Researcher: The target is a Tlde1 domain-containing protein: MDQEWTYEQSTGKLYDSSNKHVATGYSGNGTHINKADSQGVKSKGPLPRGTYTMNEPRKSDKTGAYAMDLTPSPENNMEGRDSFQIHGDNSKGDKSASEGCIILSRDIREKMWTSNIHKLKVVDKVSQAKSAEQ

The starting design is a 69-residue minibinder: DALLARQFEANFARMIRSYRRLRARGDPDGDPDAYRRQLENFIAFFPERLRAAARERYMGRAERLVLNQ

A model of the two together, with the target as the first chain:
Amino acid sequence: MDQEWTYEQSTGKLYDSSNKHVATGYSGNGTHINKADSQGVKSKGPLPRGTYTMNEPRKSDKTGAYAMDLTPSPENNMEGRDSFQIHGDNSKGDKSASEGCIILSRDIREKMWTSNIHKLKVVDKVSQAKSAEQ
Amino acid sequence: DALLARQFEANFARMIRSYRRLRARGDPDGDPDAYRRQLENFIAFFPERLRAAARERYMGRAERLVLNQ
């Protein structure tokens, strides 16, 4: 019964709790952006697969306004990596803002938080099979 | 399961380490109330019947190690 957002590592697609695609962002750096099998590559791979809770948006000197820290489930394999957020892009437009955080636009981050659905599941790829069990 | 327990401890240890880095720098993001909320979210992942024990284990240790320093 718990509702959650879903992020696909391999595509950057974000799905809402009804499994509708609502945005596309990115996670990771360089040739490792959106490479699910790179999640163990420190500072380069996408946010590791698992379950997270979004925390209240804050201003961060490093990552800007409306950054949401992600608390991993104790069961997640974090690949020895830490300090994960959902935050905004930089001004360069070259997909260089992430070292493993999920990059999404401000309006999408506001939508996620104000929805009161603060669970996030990160997967390699969402199944295209029937989603009738929503 | 020893492997699963090791994962819990590693994730907790990383949260402690992250908070200590912020506090050592005098970073305004090193807010103890925000950190307590992150720990509450960590504890909330445990099944309801285990949450009191998880709170005693993880919040109690965090208070000794970082929050009451």

How does it sit on the target?

Modeller: All structures and binding effects here are predicted by computation, with nothing measured experimentally. The binder's first helix runs along the target loop from Ser73 to Ser83. Its second helix lies against the target's Thr51 to Asn55 and Thr71 to Pro74, and the binder's Phe8, Phe42, Phe45 and Phe46 gather around that proline. The loop between these helices approaches the target's Arg58 and Asp61.

Researcher: What does the binder mutation Ala34 to Tyr do?

Modeller: Predicted binding is stronger. Alanine, on the second helix, has no lasting contact with the target. Tyrosine reaches the target's Asn55, Glu56, Arg58 and Asp69 and hydrogen bonds to the Glu56 backbone. A broad ring with a polar tip probably suits this polar patch. The mutation is kept, and each trial builds on and is compared with the best design so far.

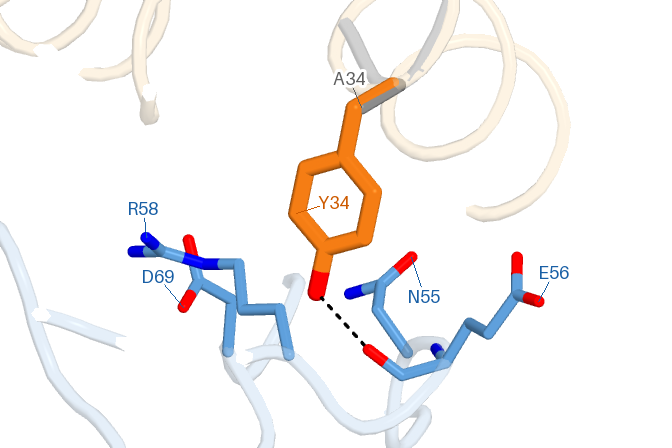
Ala34 to Tyr, with the old side chain gray, the new one orange, and target Asn55, Glu56, Arg58 and Asp69 blue. The close-ups each come from a single predicted structure, whose polar contacts are dashed; some don't hold up in repeat predictions, and the text doesn't count them.

Researcher: And Phe45 to Glu, further along that helix?

Modeller: Predicted affinity falls sharply, so phenylalanine stays. Its ring lies against the target's Thr51 to Thr53, Pro72 to Pro74, and Lys119. With glutamate, the binder cannot be placed reliably. Burying a negative charge there may be costly.

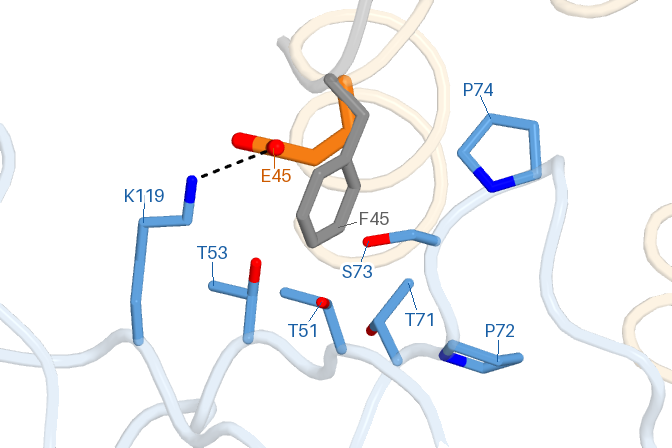
Phe45 to Glu, with target Thr51, Thr53, Pro74 and Lys119.

Researcher: What about Arg21 to Asp, in the first helix?

Modeller: Predicted binding is about the same. Arginine forms a salt bridge with the target's Asp82 and a hydrogen bond with Ser83, while aspartate holds neither. Those bonds seem to add little, perhaps because water competes for them. Arginine stays.

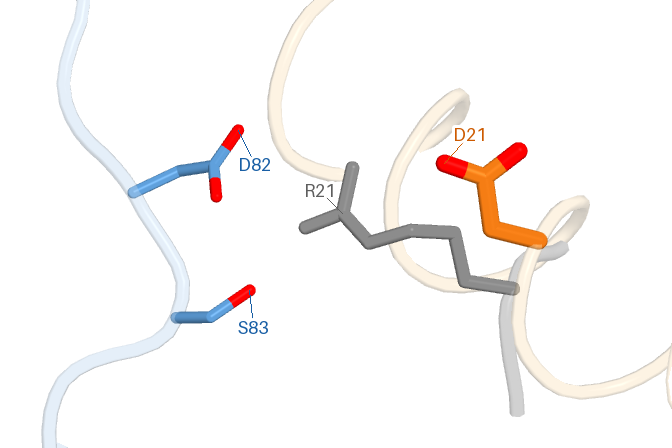
Arg21 to Asp, with target Asp82 and Ser83.

Researcher: How does Phe42 to Val fare?

Modeller: It makes predicted binding much weaker and is dropped. Phenylalanine reaches from the second helix to the target's Pro74, and the valine variant has no dependable bound arrangement. Aromatic rings stack well against proline, which a short, branched side chain probably cannot reproduce.

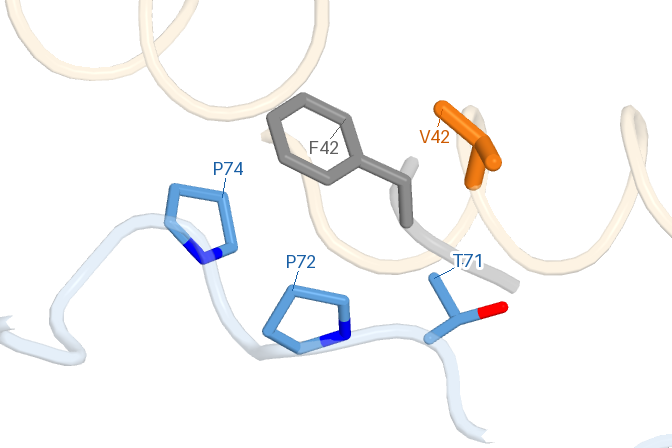
Phe42 to Val, with target Thr71, Pro72 and Pro74.

Researcher: What happens with Asn11 to His together with Phe42 to Trp?

Modeller: Predicted affinity falls, and neither is kept. Asparagine, on the first helix, hydrogen bonds to the target backbone at Ser73, Pro74 and Asn76, whereas histidine only rests against Pro72 and Pro74. Tryptophan still meets the target's Pro74 and adds Thr71, but the binder's Gln7 loses its contacts. The extra bulk may disturb the fit, though either mutation could be responsible.

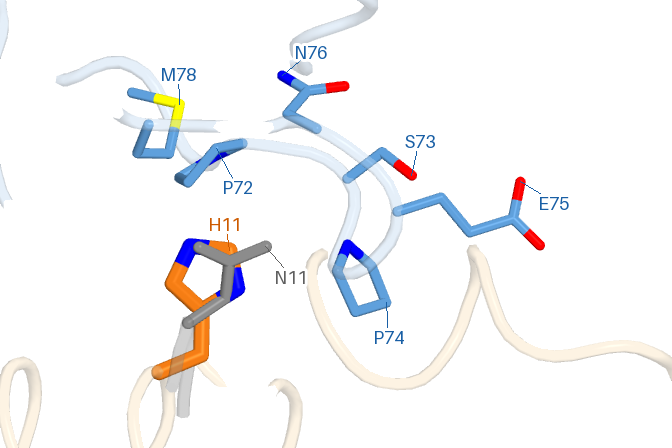
Asn11 to His, with the target stretch from Pro72 to Asn76.

Researcher: And Asp29 to Arg, in the connecting loop?

Modeller: Predicted affinity hardly moves, so aspartate remains. Its salt bridge to the target's Arg58 and hydrogen bond to Ser60 give way to an arginine lying against Asp69 and the similarly charged Arg58. The binder's Tyr34 and Gln38 gain hydrogen bonds while others are lost, so the changes may offset each other.

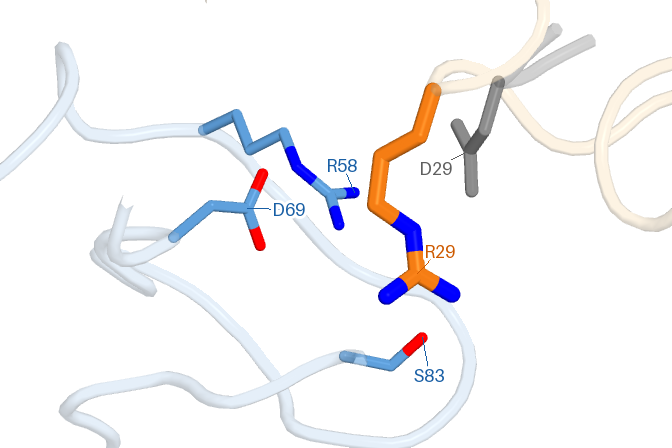
Asp29 to Arg, with the old binder overlaid on the new pose beside target Arg58, Asp69 and Ser83.

Researcher: What does Asn41 to Leu do?

Modeller: Predicted binding weakens, and asparagine is retained. Both side chains reach from the second helix to the target's Thr53 and Thr71, but leucine cannot hydrogen bond to Asn55. The binder's Arg37 also loses its salt bridge to the target's Glu56. This spot appears to prefer a polar partner.

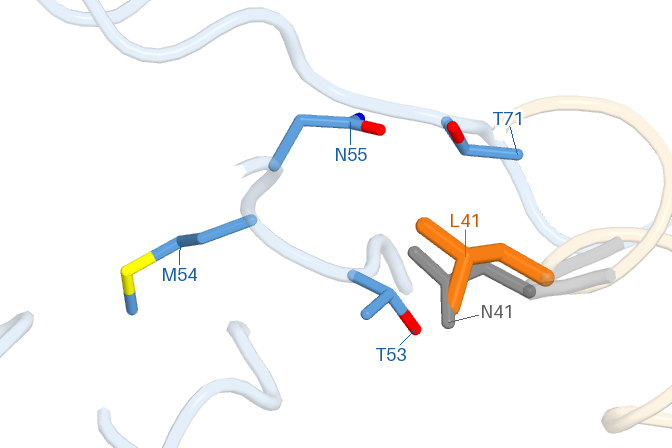
Asn41 to Leu, with target Thr53, Asn55 and Thr71.

Researcher: How about Gln7 to Arg with Phe45 to Met?

Modeller: The pair leaves predicted binding essentially unchanged and is not adopted. Glutamine, on the first helix, touches the target's Glu75 to Asn77, and arginine adds a hydrogen bond to the Glu75 backbone. Methionine keeps the target's Tyr52, Thr53 and Ser73 and adds Thr71, but gives up the ring's other contacts. Both mutations could be neutral, or they could cancel.

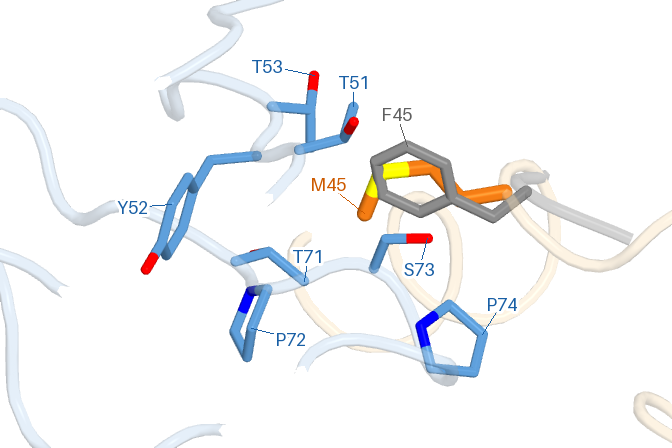
Phe45 to Met, with target Tyr52, Thr53, Thr71 and Ser73.

Researcher: And Phe42 to Leu with Phe45 to His?

Modeller: Predicted affinity drops steeply, so both phenylalanines stay. Their rings both meet the target's Pro74, and no trustworthy placement emerges without them. Thinning this hydrophobic cluster is a plausible cause, but the mutations cannot be judged separately.

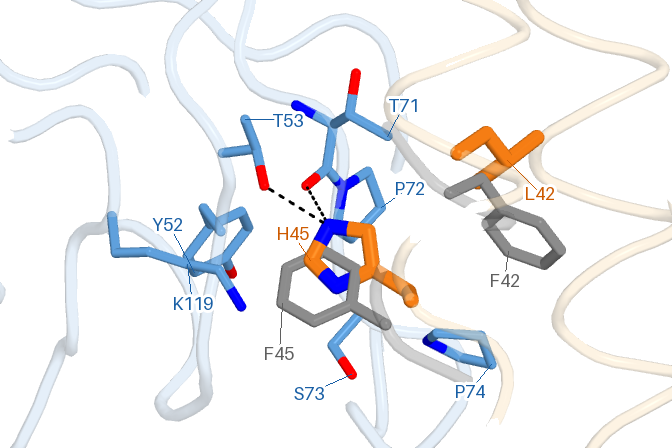
Phe42 to Leu and Phe45 to His, with target Tyr52, Thr53, Pro74 and Lys119.

Researcher: What about Gln7 to Arg with Phe8 to Ala?

Modeller: Predicted affinity rises sharply, and both are carried forward. Arginine again bonds to the backbone of the target's Glu75. Alanine still touches the target's Pro74, and their backbones now share a hydrogen bond, suggesting that removing the ring lets the first helix settle closer. The binder's Arg14 gains bonds to the target's Gly80 and Asp82, although the binder's Asp29 loses its salt bridge. Neither mutation appears alone, so the credit belongs to the pair.

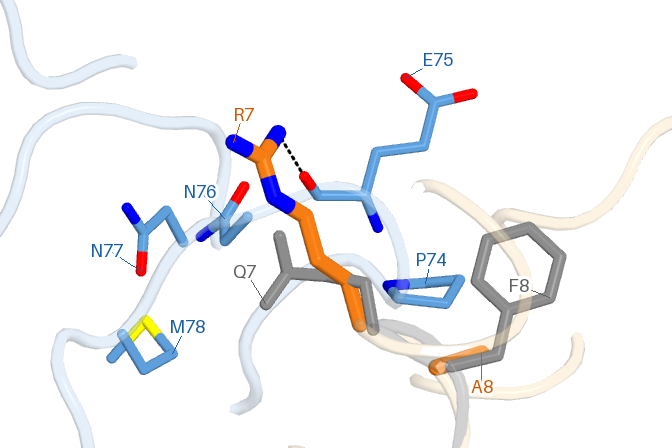
Gln7 to Arg and Phe8 to Ala, with the target loop from Pro74 to Met78.

Researcher: What follows from Arg14 to Gly with Asp29 to Gly?

Modeller: Predicted binding strengthens, and both glycines are kept. Arginine contacts the target's Gly80 and Asp82 but sits near its positive Lys42, while aspartate contacts its Arg58 and Ser60. The glycines only graze the surface. However, the binder's Asn11, Arg17 and Ser18 gain contacts with the target's Met78, Gly80 and Ser83, respectively. Less crowding or repulsion may let these neighbours fit better.

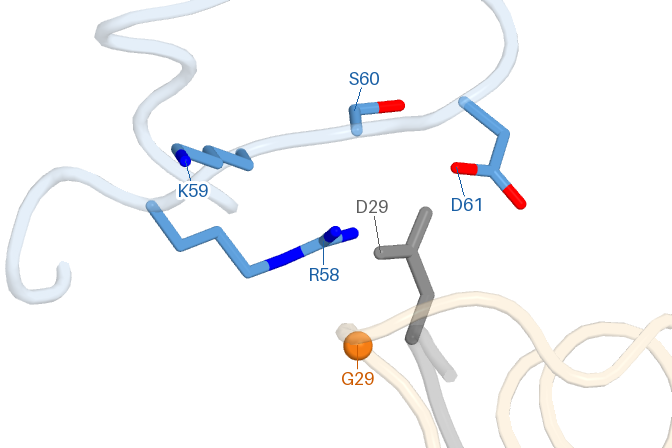
Asp29 to Gly, with the target stretch from Arg58 to Asp61.

Researcher: And Arg17 to Asn with Phe45 to Thr?

Modeller: There is little change in predicted affinity, and neither is adopted. Asparagine gives up arginine's bonds to the target's Gly80 and Asp82, and threonine touches only its Ser73. The binder's Arg7 and Asn11 gain contacts, but these do not clearly explain why so much loss is tolerated.

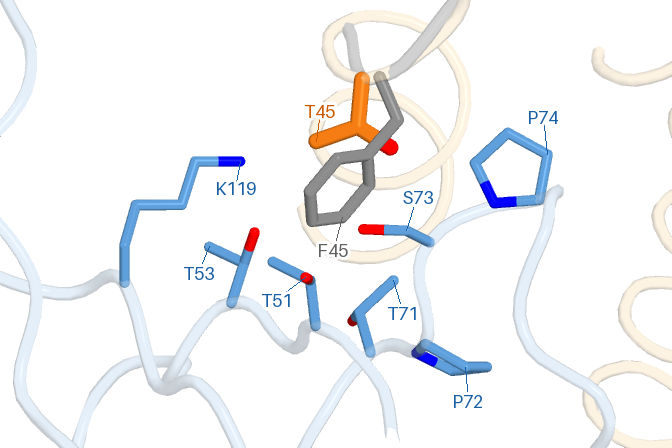
Phe45 to Thr, with target Thr53, Ser73, Pro74 and Lys119.

Researcher: What does Asn11 to Gly do?

Modeller: Predicted binding holds about level. Hydrogen bonds to the target backbone at Ser73 and Asn76 disappear, along with the Met78 contact. New packing by the binder's Arg7 and Met15 may compensate. Asparagine stays, though it appears dispensable.

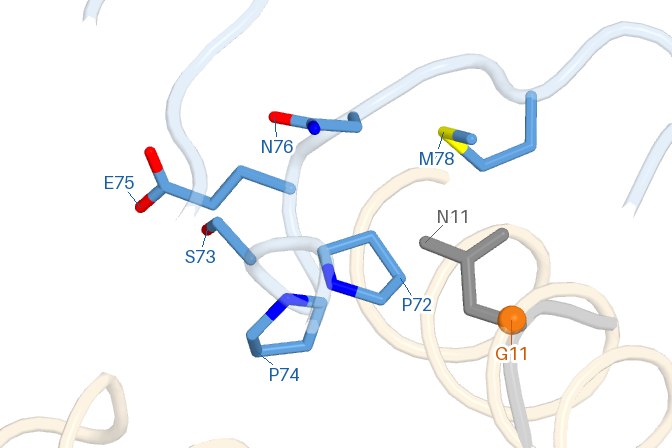
Asn11 to Gly, with target Ser73, Asn76 and Met78.

Researcher: How does Arg7 to Tyr compare?

Modeller: It gives similar predicted affinity, so arginine remains. Tyrosine trades the bond to the target's Glu75 for a backbone hydrogen bond with Pro74 and lies against Asn76 and Asn77. The binder's Leu4 loses touch with the target's Glu75. This loop seems to accept either arrangement.

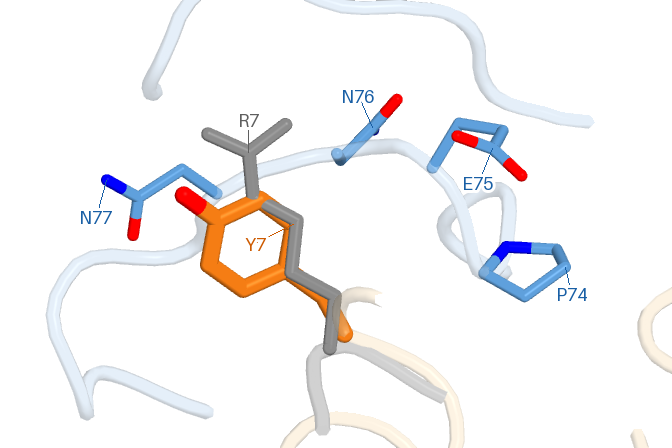
Arg7 to Tyr, with the target loop from Pro74 to Asn77.

Researcher: What about Gly29 to Tyr with Gln38 to Thr?

Modeller: Predicted binding is weaker, and the pair is dropped. Tyrosine presses against the target's Arg58 and Lys59, while the binder's Arg25 and Asp27 lose contacts with the target's Lys62 and Asp61. On the second helix, threonine replaces glutamine's hydrogen bonds to the target's Asp69 and Thr71 with a backbone bond to Thr71. A displaced binder loop or threonine's shorter reach could be the cause.

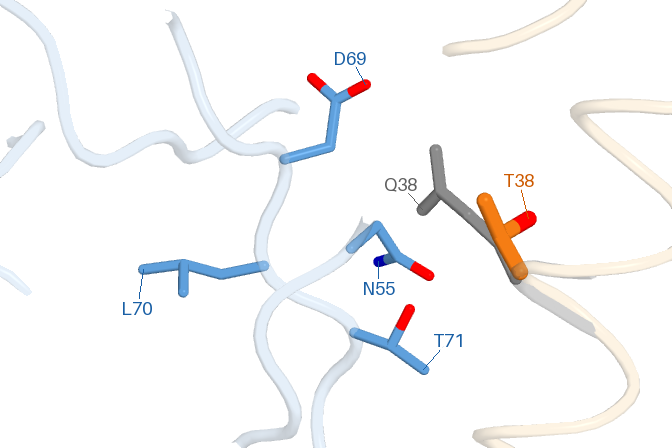
Gln38 to Thr, with target Asn55, Asp69 and Thr71.

Researcher: And Asn11 to Gln with Gly29 to Ala?

Modeller: The fall in predicted affinity is large, so neither is kept. Glutamine keeps the bond to the target's Asn76 but loses Ser73, and the binder's Ala8 loses its backbone bond to the target's Pro74. The new alanine meets the target's Arg58, while the binder's Arg25 and Asp27 again lose contacts. Added bulk may push the binder outward at either site.

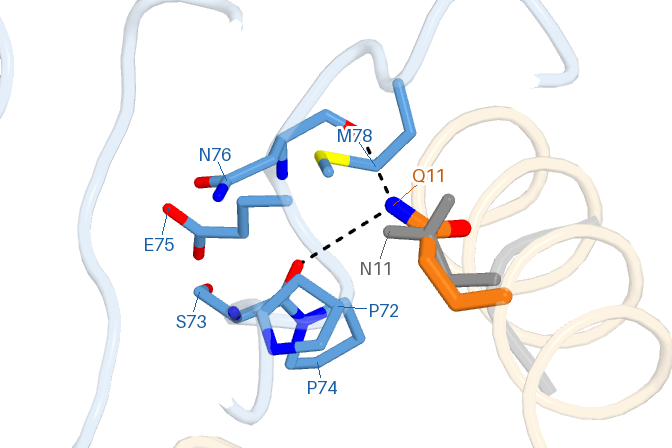
Asn11 to Gln, with target Ser73, Pro74, Asn76 and Met78.

Researcher: What does Tyr35 to Phe do, in the second helix?

Modeller: Predicted affinity rises, and the mutation joins the best design so far. Neither residue has a lasting target contact, so direct interactions do not explain it. Removing the hydroxyl may adjust the binder's own packing. Its Arg7 and Met15 gain contacts with the target's Glu75 and Pro72, while its Gln38 loses a hydrogen bond.

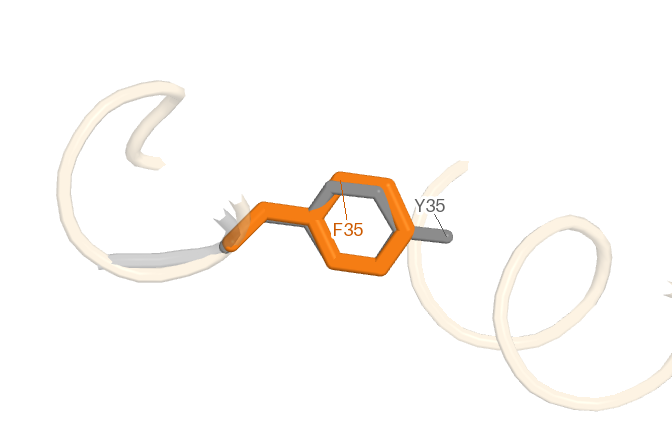
Tyr35 to Phe, with no target residue near enough to draw.

Researcher: How about Arg21 to Asn?

Modeller: Predicted binding is much the same, and arginine stays. Like aspartate, asparagine loses the bonds to the target's Asp82 and Ser83, again suggesting that they contribute little.

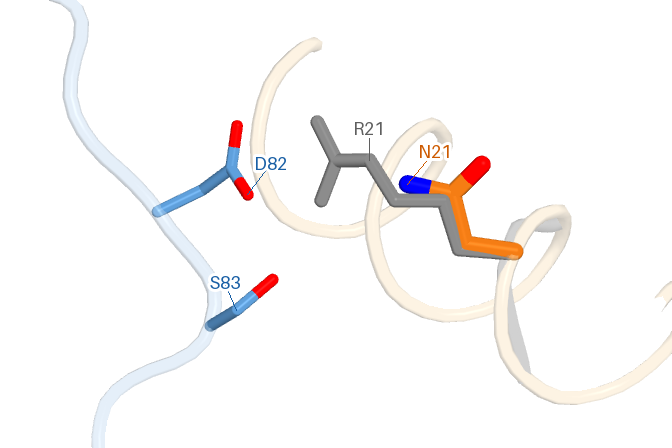
Arg21 to Asn, with target Asp82 and Ser83.

Researcher: And Leu22 to Asp with Phe45 to Tyr?

Modeller: Predicted affinity stays roughly level, so neither is adopted. Leucine, on the first helix, only brushes the target's Arg58. Aspartate forms a salt bridge there but also approaches the target's negative Asp69, which may cancel the benefit. Tyrosine preserves much of the ring's packing and adds hydrogen bonds to the target's Tyr52 and Thr53, without a net gain for the pair.

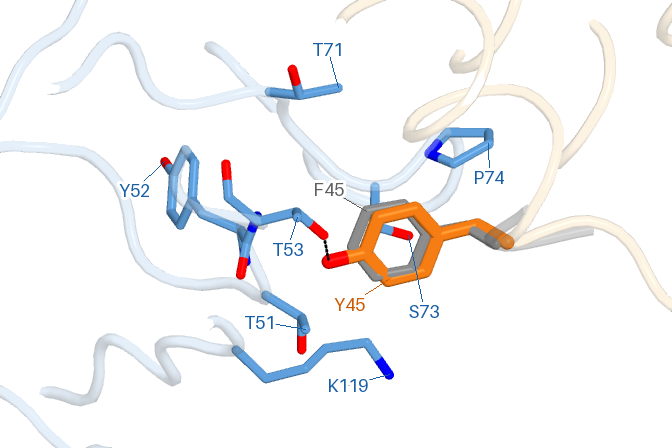
Phe45 to Tyr, with target Tyr52, Thr53, Pro74 and Lys119.

Researcher: Which design ranks best overall?

Modeller: It combines Gln7 to Arg, Phe8 to Ala, Arg14 to Gly, Asp29 to Gly, Ala34 to Tyr and Tyr35 to Phe. Its predicted binding is much stronger than the starting design's, and its interface is modelled with confidence.

Its sequence is: DALLARRAEANFAGMIRSYRRLRARGDPGGDPDYFRRQLENFIAFFPERLRAAARERYMGRAERLVLNQ

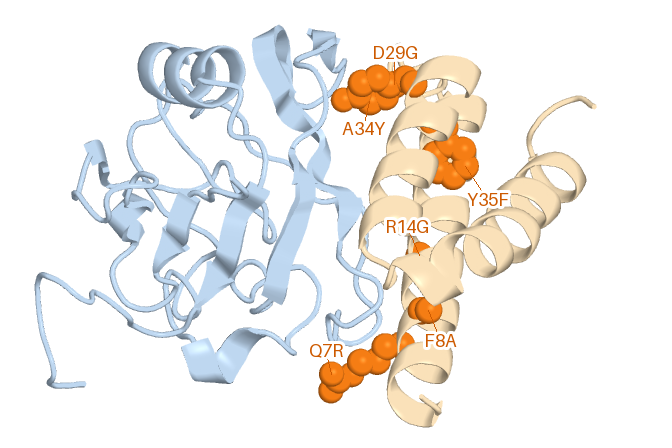
The whole final complex, with the target pale blue, the binder pale orange and side chains that differ from the start as orange spheres.

Researcher: What does this target want from a binder?

Modeller: On the binder's second helix, the predictions favor Phe42 against the target's Pro74, Tyr34 across the target's polar patch around Glu56, and Asn41 hydrogen bonding to the target's Asn55. They also prefer phenylalanine to tyrosine at binder position 35, away from direct contact. Binder position 45 covers a broad surface but tolerates methionine, threonine and tyrosine in paired mutations.

Elsewhere on the binder, they favor Arg7 with a small Ala8 beside the target's loop backbone, and glycines together at positions 14 and 29. Salt bridges from positions 21 and 29 appear to matter little. The clearest things to avoid are glutamate at 45, valine at 42 and leucine at 41. Enlarging Asn11 or Gly29 also looks risky, although that evidence comes only from paired mutations.